The starting design was a 70-residue minibinder that laid two helices against an N-acetyltransferase from Alphaproteobacteria. Nothing was measured at the bench: all structures and effects on binding were computed.

Target sequence: MRYQVQAATSADVAYVANLLEDQHAAADWPEKQPCDRLIEACAFSTQIWAARRVSDGATTALWGVTPRLDNPEIGYVWMLPVAKFDGESRDFSMLCRLVFAEMLDQFPRLEQHIDTREDRMLDLLRELGFQIGAPQRQLGSPGILHHVWLESEHLRHPSNHPSGRMVH

Starting binder: MTIEEIKEKIEELKAEYDEIFEEMGRLLKEAGGDMELRLDIIAEAHHKSYKVIKKIRKYFKELREKEAAQ

A model of the two together, with the target as the first chain:
């Protein structure tokens, strides 16, 4: 397998945060630092997962889940791919299946809100078994969002290749 | 505990959780670009919020059980 996924360490978070900060500094635009959003998400996530490229150990993606306070059986999931995965995007979707399976052990339902313009992310989520709600304007958000959710019986697992098998 | 007492406790814990998030936000803004300090701030906020979340989950379970017994 060209990538490994495991519980994130502080080194994984620091690596990605510095990468995002370097990218933001190179763009001459005034906006909130993307690494601050990552840092806040990590602080309140009960699970954080990292993908590392086997060839050099570079962190290529992070995922996390934050409990919803009014119903802690629901987890708000986030994901951040930060490097191009070698080969096709199927590697990323396979890693997502592994990560979301681990999250569903603690959270019977995973949720998020996705901007309607994120066509590629919405296609990925649909492929993984997420339900996608009608577009709605949410208070406090600048755009129009889809509420998306996943329950354990609808997660599509890697066929014939349980976790721990090498897949390329 | 009664259902109302459990609900009141959960609301107190939510307020505590929100205070942890707000304090972390203030500290992160003060830290600026100091990555080591920012990671320390995250670790402290994570430690505090994890304790609060465990309590919220405990009381939420108790609430569900009492409501089901009505």

On the binder's first helix, Tyr17, Ile20, Phe21 and Met24 gathered around target Phe44. The second helix ran from target Ala14 and Ala17, past Ile39 and Ala43, to the target loop spanning Pro67 to Glu73. Along the way, binder Arg38 formed salt bridges with target Glu21 and Asp36. Each variant was compared with the best design so far, called the reference. All swaps were in the binder.

The first variant was Phe21Lys + Phe60His. Phe21 had rested on target Phe44, and Phe60, late in the second helix, on target Asn71, Pro72 and Glu73. Predicted binding was improved, and both swaps entered the reference. Lys21 still lay against target Phe44, while His60 kept only target Pro72. Polar side chains may have suited these sites, since lysine's carbon stem and histidine's ring can still pack, but the contacts showed no clear gain.

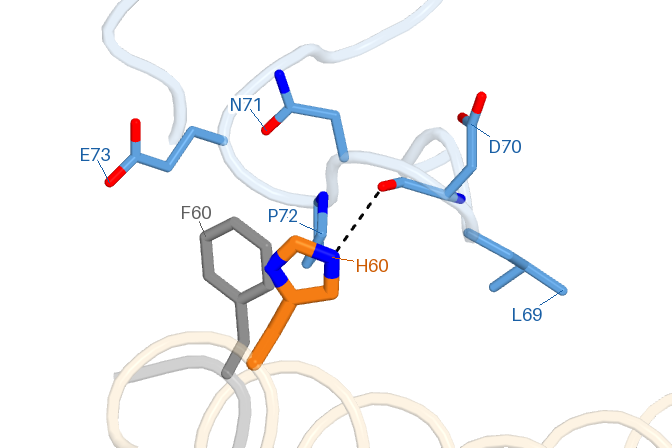
Phe60His beside target Asn71, Pro72 and Glu73, with the old side chain gray, the new one orange and target residues blue. These views use one predicted model apiece and draw its polar contacts as dashes; only those that persist from model to model count as bonds in the text.

Met35Arg + Ala45Glu + Ile56Val + Arg57Tyr altered the second helix. Met35 had touched target Ala17, while Ala45 and Ile56 only grazed the surface. Arg57 had hydrogen-bonded to the target backbone at Pro72 and Gln106. The calculation strongly disfavored this variant and could not place it reliably. Losing arginine's hydrogen bonds and putting a charge beside a nonpolar patch were both plausible causes.

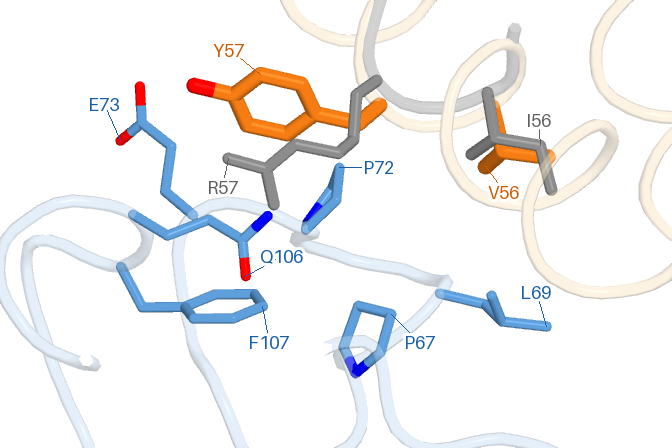
Arg57Tyr and Ile56Val, overlaid on the earlier pose, near target Leu69, Pro72 and Gln106.

Next came Lys29Glu + Met35Leu + His46Asn + Ile53Phe. Lys29 had no lasting partner. Met35 had met target Ala17, His46 target Ala43 and the Ser45 backbone, and Ile53 target Thr46 and Pro67. By the model, this variant was more likely to bind, and all four swaps were carried forward. Leu35 reached target Ala14, Ala17 and Ile39, Asn46 bonded to the target backbone at Cys42 and Ser45, and Phe53 sat among target Pro67, Pro72 and Phe107. Glu29 stayed free. Fuller nonpolar packing and a well-placed amide probably helped, though their shares could not be separated.

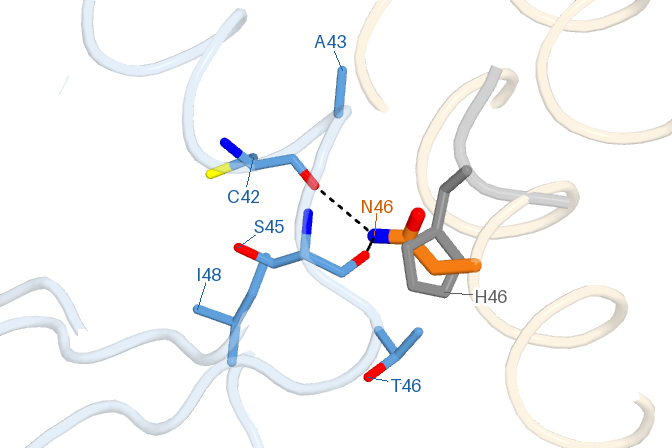
His46Asn with target Cys42, Ala43 and Ser45.

Lys21Phe + Leu35Met + Phe53Lys + His60Met replaced the residues on both of those nonpolar patches, along with Lys21, now bonded to the backbone of target Ala43, and His60, on target Pro72. It was expected to reduce affinity sharply. No dependable pose emerged. One possible cause was the charge of Lys53 among the target's proline and phenylalanine rings.

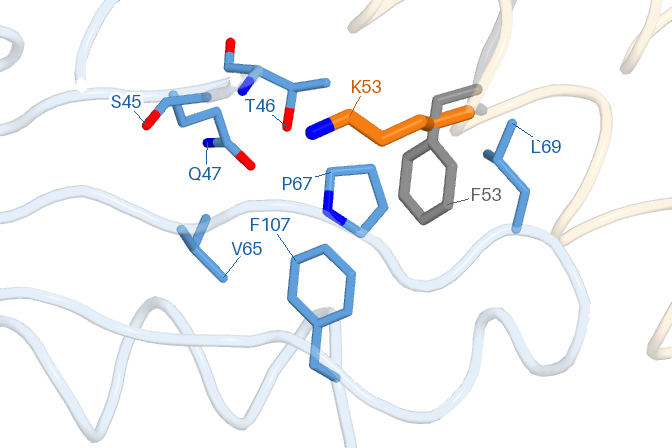
Phe53Lys, overlaid on the earlier pose, near target Thr46, Pro67 and Phe107.

Asp18Glu + Leu35Met + Phe53Leu + His60Phe changed the same three second-helix sites, plus Asp18, which had brushed target Leu69. Predicted binding was greatly reduced. Met35 held only target Ile39 and Leu53 only target Pro67, although Phe60 spread over target Asn71 to Glu73. Hydrophobicity alone seemed insufficient, as each nonpolar patch was less well covered.

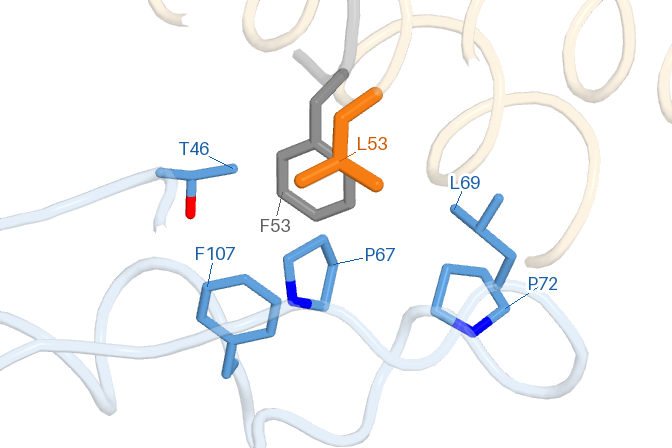
Phe53Leu with target Pro67, Pro72 and Phe107.

In Lys14Pro + Leu39His, the lysine had leaned on target Leu69 and the leucine on target Val13, Ala14 and Ile39. The pair was predicted to be highly deleterious, and the binder's position became uncertain. Proline, which lacks a backbone NH, may have disturbed the first helix, while histidine brought polar atoms to a greasy surface.

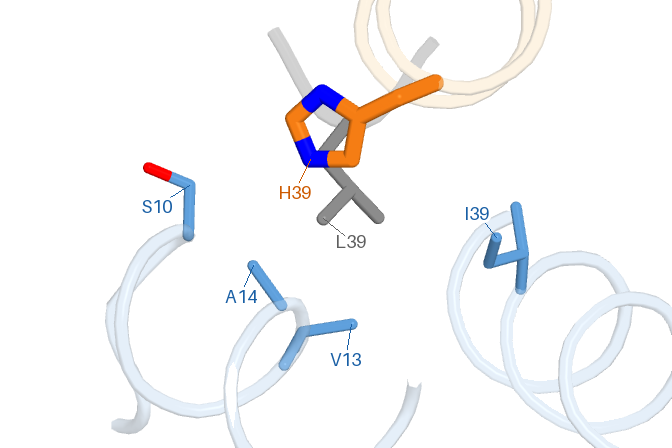
Leu39His with target Val13, Ala14 and Ile39.

Leu35Glu + Arg57Gln replaced the leucine on target Ala14, Ala17 and Ile39 and the arginine bonded to the backbone of target Gln106. The calculation disfavored it. Gln57 still bonded to the target backbone, at Pro72 and Gln106, but Glu35 hardly met the surface, and binder Arg38 lost its salt bridge to target Asp36. A carboxylate was probably a poor substitute for leucine on that patch.

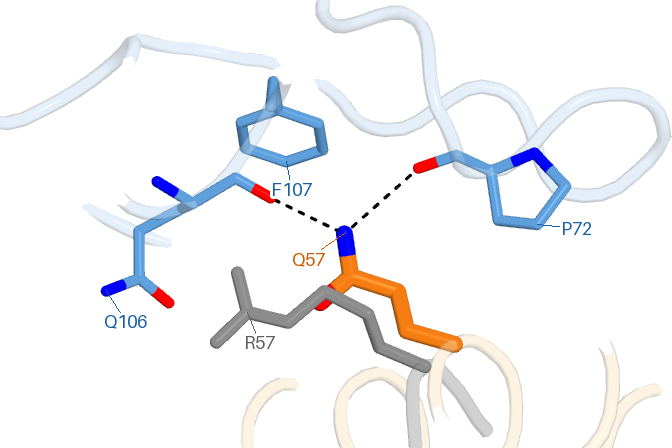
Arg57Gln with target Pro72, Gln106 and Phe107.

Leu39Val + Asp40Glu + Asn46Glu + Arg57Lys followed. Leu39 had covered target Val13, Ala14 and Ile39, Asp40 had skimmed target Ser10, and Asn46 and Arg57 had both bonded to the target backbone. By the model, the variant was less likely to bind. The binder shifted, leaving Val39 and Glu40 without steady partners, Glu46 scarcely touching target Ala43, and Lys57 against target Pro72. Valine was perhaps too short, and charged glutamate cannot donate hydrogen bonds to backbone carbonyls as asparagine can.

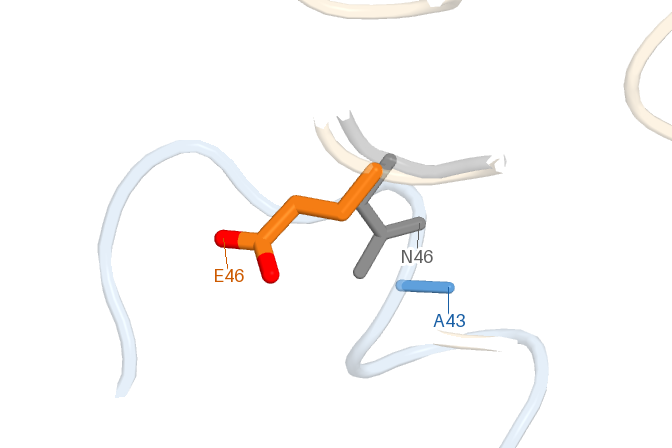
Asn46Glu near target Ala43, with the old binder overlaid on the new pose.

Asp40Trp alone put a large ring at the rim, where aspartate had lightly touched target Ser10. Predicted binding was reduced. Trp40 found no stable contact, binder Tyr50 lost a hydrogen bond to target Gln106, and binder Ile56 came off target Pro72. The ring apparently added exposed nonpolar surface for no return; the distant losses had no obvious explanation.

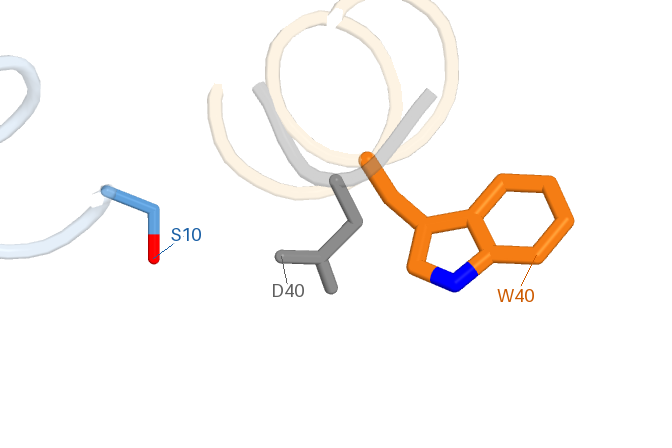
Asp40Trp with target Ser10.

Lys21Trp + Phe53Val + Arg57Thr + His60Leu changed the lysine bonded to target Ala43 and three residues lining target Pro67, Pro72, Gln106 and Phe107. The calculation heavily disfavored it and settled on no trustworthy arrangement. Valine and threonine may have been too short to reach those partners, and both branch close to the backbone, which tends to weaken a helix.

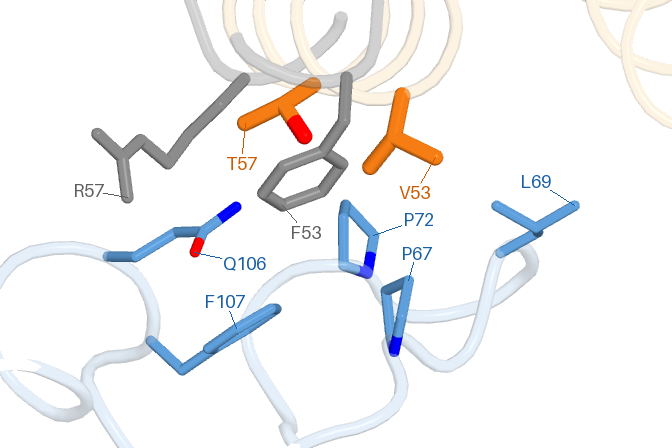
Phe53Val and Arg57Thr with target Pro67, Pro72, Gln106 and Phe107.

Phe53Arg + Arg64His exchanged the ring among target Pro67, Pro72 and Phe107 and the arginine paired with target Glu73. A large drop in affinity was expected. The complex could not be modelled with confidence. The swaps presumably put a charge in a nonpolar hollow while giving up a salt bridge, since histidine is shorter and mostly neutral.

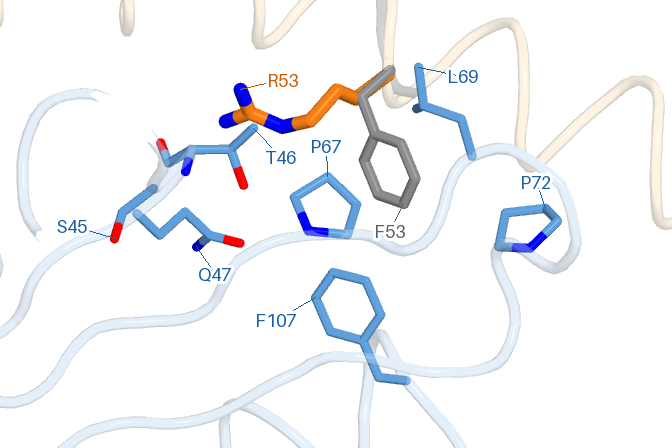
Phe53Arg, overlaid on the earlier pose, near target Pro67, Pro72 and Phe107.

Lys14Phe + Leu35Val + Arg38Thr + Asn46Tyr involved both helices. Lys14 had touched target Leu69, Leu35 the patch around target Ala17, Arg38 target Asp36 and Ile39, and Asn46 the target backbone at Cys42 and Ser45. The model rated the variant far less likely to bind and left its placement unresolved. Threonine could not supply the salt bridge, and tyrosine may have crowded the asparagine's site.

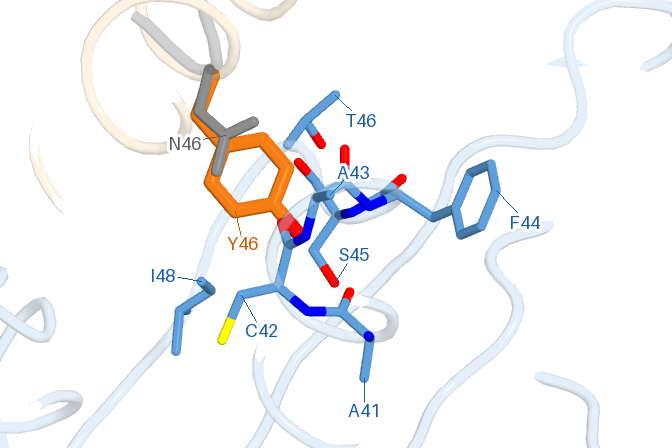
Asn46Tyr, overlaid on the earlier pose, near target Cys42, Ala43 and Ser45.

Tyr17Arg + Phe53Ile replaced two aromatics, the first lying on target Thr46 and Leu69, the second on target Pro67, Pro72 and Phe107. It was predicted to be severely deleterious, with no convincing pose. Isoleucine had occupied position 53 at the start, but it may have left the hollow underfilled here.

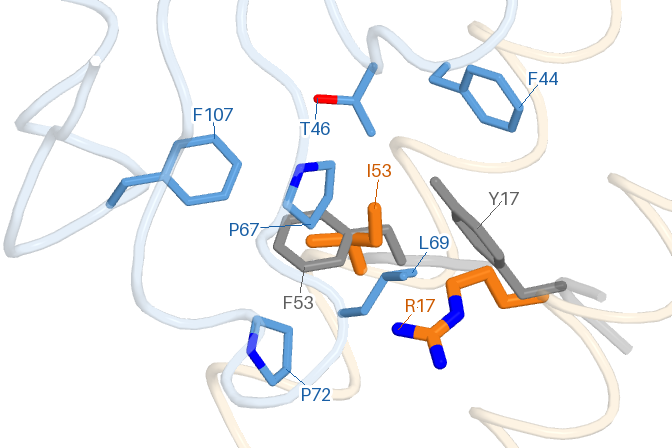
Phe53Ile and Tyr17Arg with target Phe44, Pro67, Leu69 and Phe107.

Tyr17Arg + Met24Tyr paired the same tyrosine swap with a change to the methionine on target Ala43. Predicted binding was essentially unchanged, and the reference stayed. Arg17 lay along target Phe44 and Leu69, whereas Tyr24 made no persistent contact. Arginine's long stem could apparently stand in for the ring. That pointed toward Phe53Ile as the larger problem in the preceding variant, without proving it.

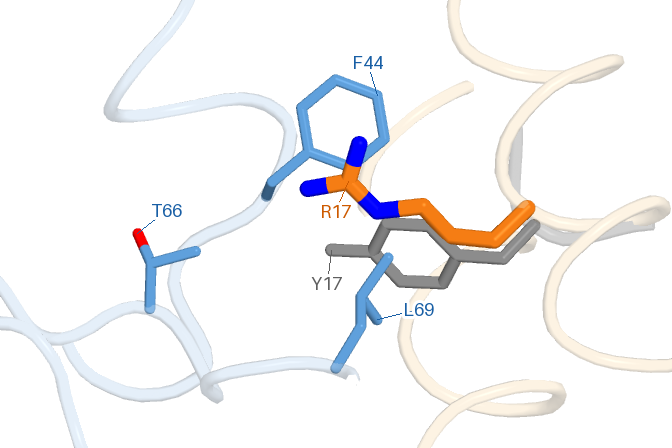
Tyr17Arg near target Phe44 and Leu69, with the old binder overlaid on the new pose.

In Leu35Trp + Ser49Thr, the leucine had covered target Ala14, Ala17 and Ile39, and the serine had just reached target Thr46. Predicted binding fell steeply. Trp35 traded target Ala14 for target Cys35, Thr49 remained marginal, and binder Tyr50 lost its bond to target Gln106. The indole may have been too bulky, but these modest changes did not explain so large an effect.

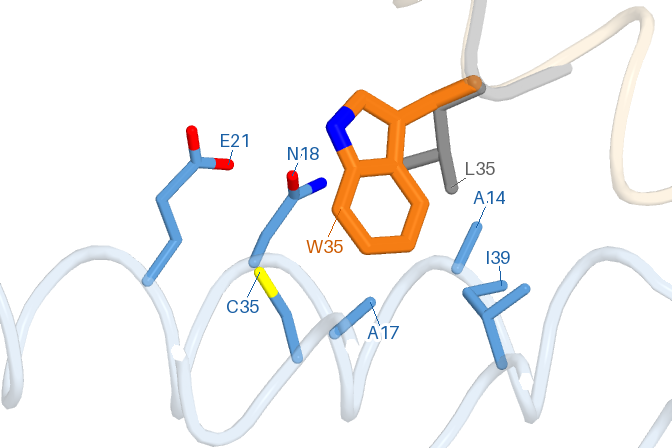
Leu35Trp with target Ala14, Ala17, Cys35 and Ile39.

Met24Val shortened the first-helix residue that had rested on target Ala43. This single swap was expected to enhance affinity greatly, and the variant became the reference. Val24 packed against target Phe44, and binder Tyr17, Ile20 and Lys21 joined it there. In exchange, Tyr17 left target Thr46 and Lys21 gave up its bond to target Ala43. The compact side chain probably let the helix settle more snugly around the target's ring.

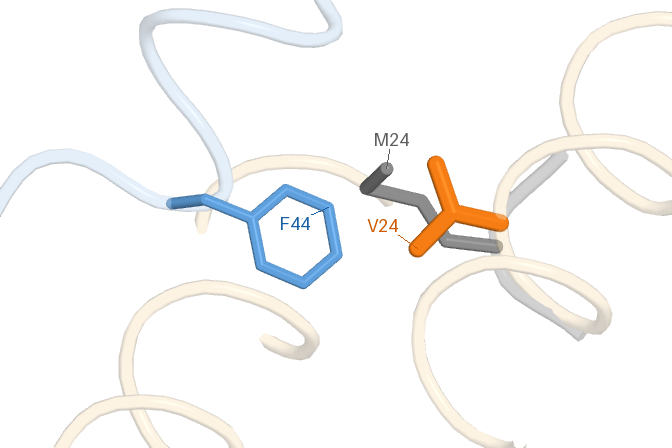
Met24Val beside target Phe44, with the old binder overlaid on the new pose.

Asn46Asp + Tyr50Lys altered the middle of the second helix. Asn46 now bonded to the target backbone at Cys42, Ala43 and Ser45, and Tyr50 lay on target Thr46. The variant was predicted to be deleterious. Lys50 kept that contact, but Asp46 retained only a main-chain bond to target Ala43. Aspartate has asparagine's shape without its NH2 group, so the missing donor was the likely cost.

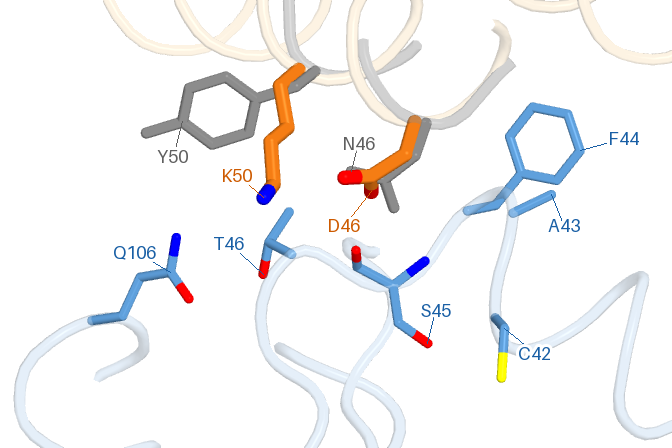
Asn46Asp and Tyr50Lys with target Cys42, Ala43, Ser45 and Thr46.

Val24Met + Asn46Gln + Phe53Leu + His60Phe changed the valine on target Phe44, the backbone-binding asparagine, the ring on target Thr46, Pro67 and Phe107, and the histidine bonded to the backbone of target Asp70. The calculation strongly disfavored it. Gln46 kept a hydrogen bond only to target Ser45, Leu53 missed target Phe107, and Phe60 packed without the histidine's bond. Met24 still touched target Phe44, suggesting that mere contact there was not enough. Several poorer fits probably added up.

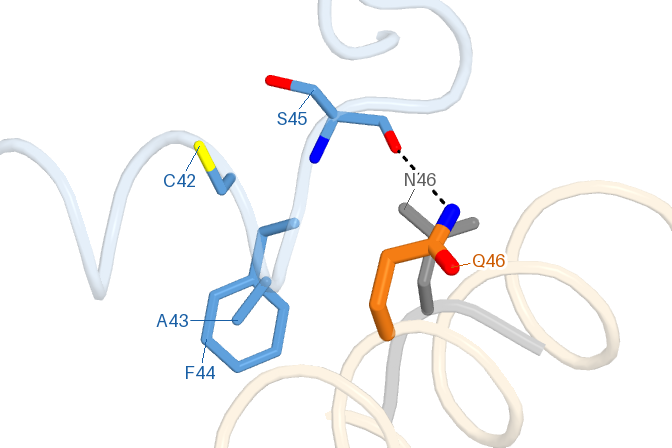
Asn46Gln with target Cys42, Ala43 and Ser45.

In Tyr17Arg + Arg57Lys, the tyrosine had lain on target Phe44 and Leu69. The arginine had bonded to the target backbone at Pro72 and Gln106 while pairing with target Glu73. The swaps were expected to reduce affinity. Arg17 kept both partners, but Lys57 barely reached the target, binder Val24 left target Phe44, and binder Asn46 lost its bonds to target Ala43. Lysine preserved the charge but seemingly lacked arginine's reach and spread of donors.

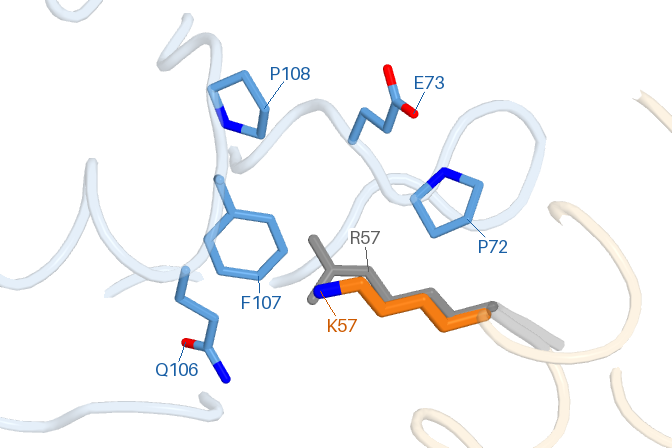
Arg57Lys with target Pro72, Glu73 and Gln106.

The best design overall carried Phe21Lys + Met24Val + Lys29Glu + Met35Leu + His46Asn + Ile53Phe + Phe60His. By the model, it was far more likely to bind than the starting design, and its interface was confidently predicted.

Final binder: MTIEEIKEKIEELKAEYDEIKEEVGRLLEEAGGDLELRLDIIAEANHKSYKVFKKIRKYHKELREKEAAQ

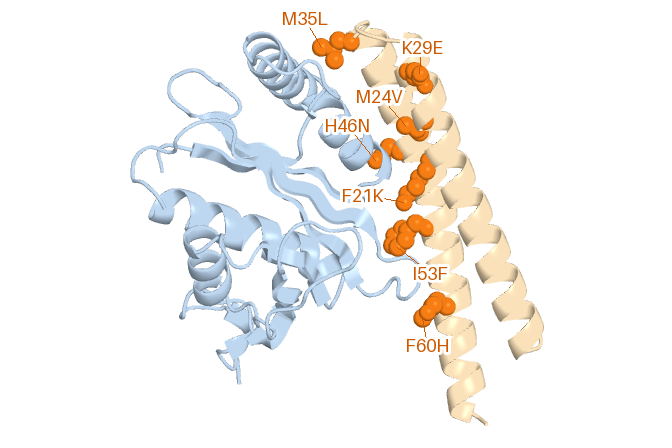
The whole final complex, with the target pale blue, the binder pale orange and side chains that differ from the start as orange spheres.

The predictions favored a binder that covered three nonpolar areas with side chains of fitting size. Target Phe44 was best served by a compact valine at binder position 24, the only swap predicted to be beneficial on its own, alongside binder Tyr17, Ile20 and Lys21. The patch around target Val13 and Ala14 suited leucines at binder positions 35 and 39. The hollow by target Pro67 and Phe107 suited phenylalanine at binder position 53, and every variant that removed it was disfavored.

Around these areas, the model favored hydrogen-bond donors facing the target backbone, namely binder Asn46, Arg57 and His60. It also paired binder Arg38 with target Asp36, and binder Arg57 and Arg64 with target Glu73. The predictions argued against charged or oversized residues at binder position 35, shorter or polar ones at 39, acidic or longer ones at 46, smaller or charged ones at 53, substitutes for Arg57, tryptophan at 40 and proline within the first helix. Most of these preferences were inferred from swaps made together, so they were less certain than those at positions 24 and 40.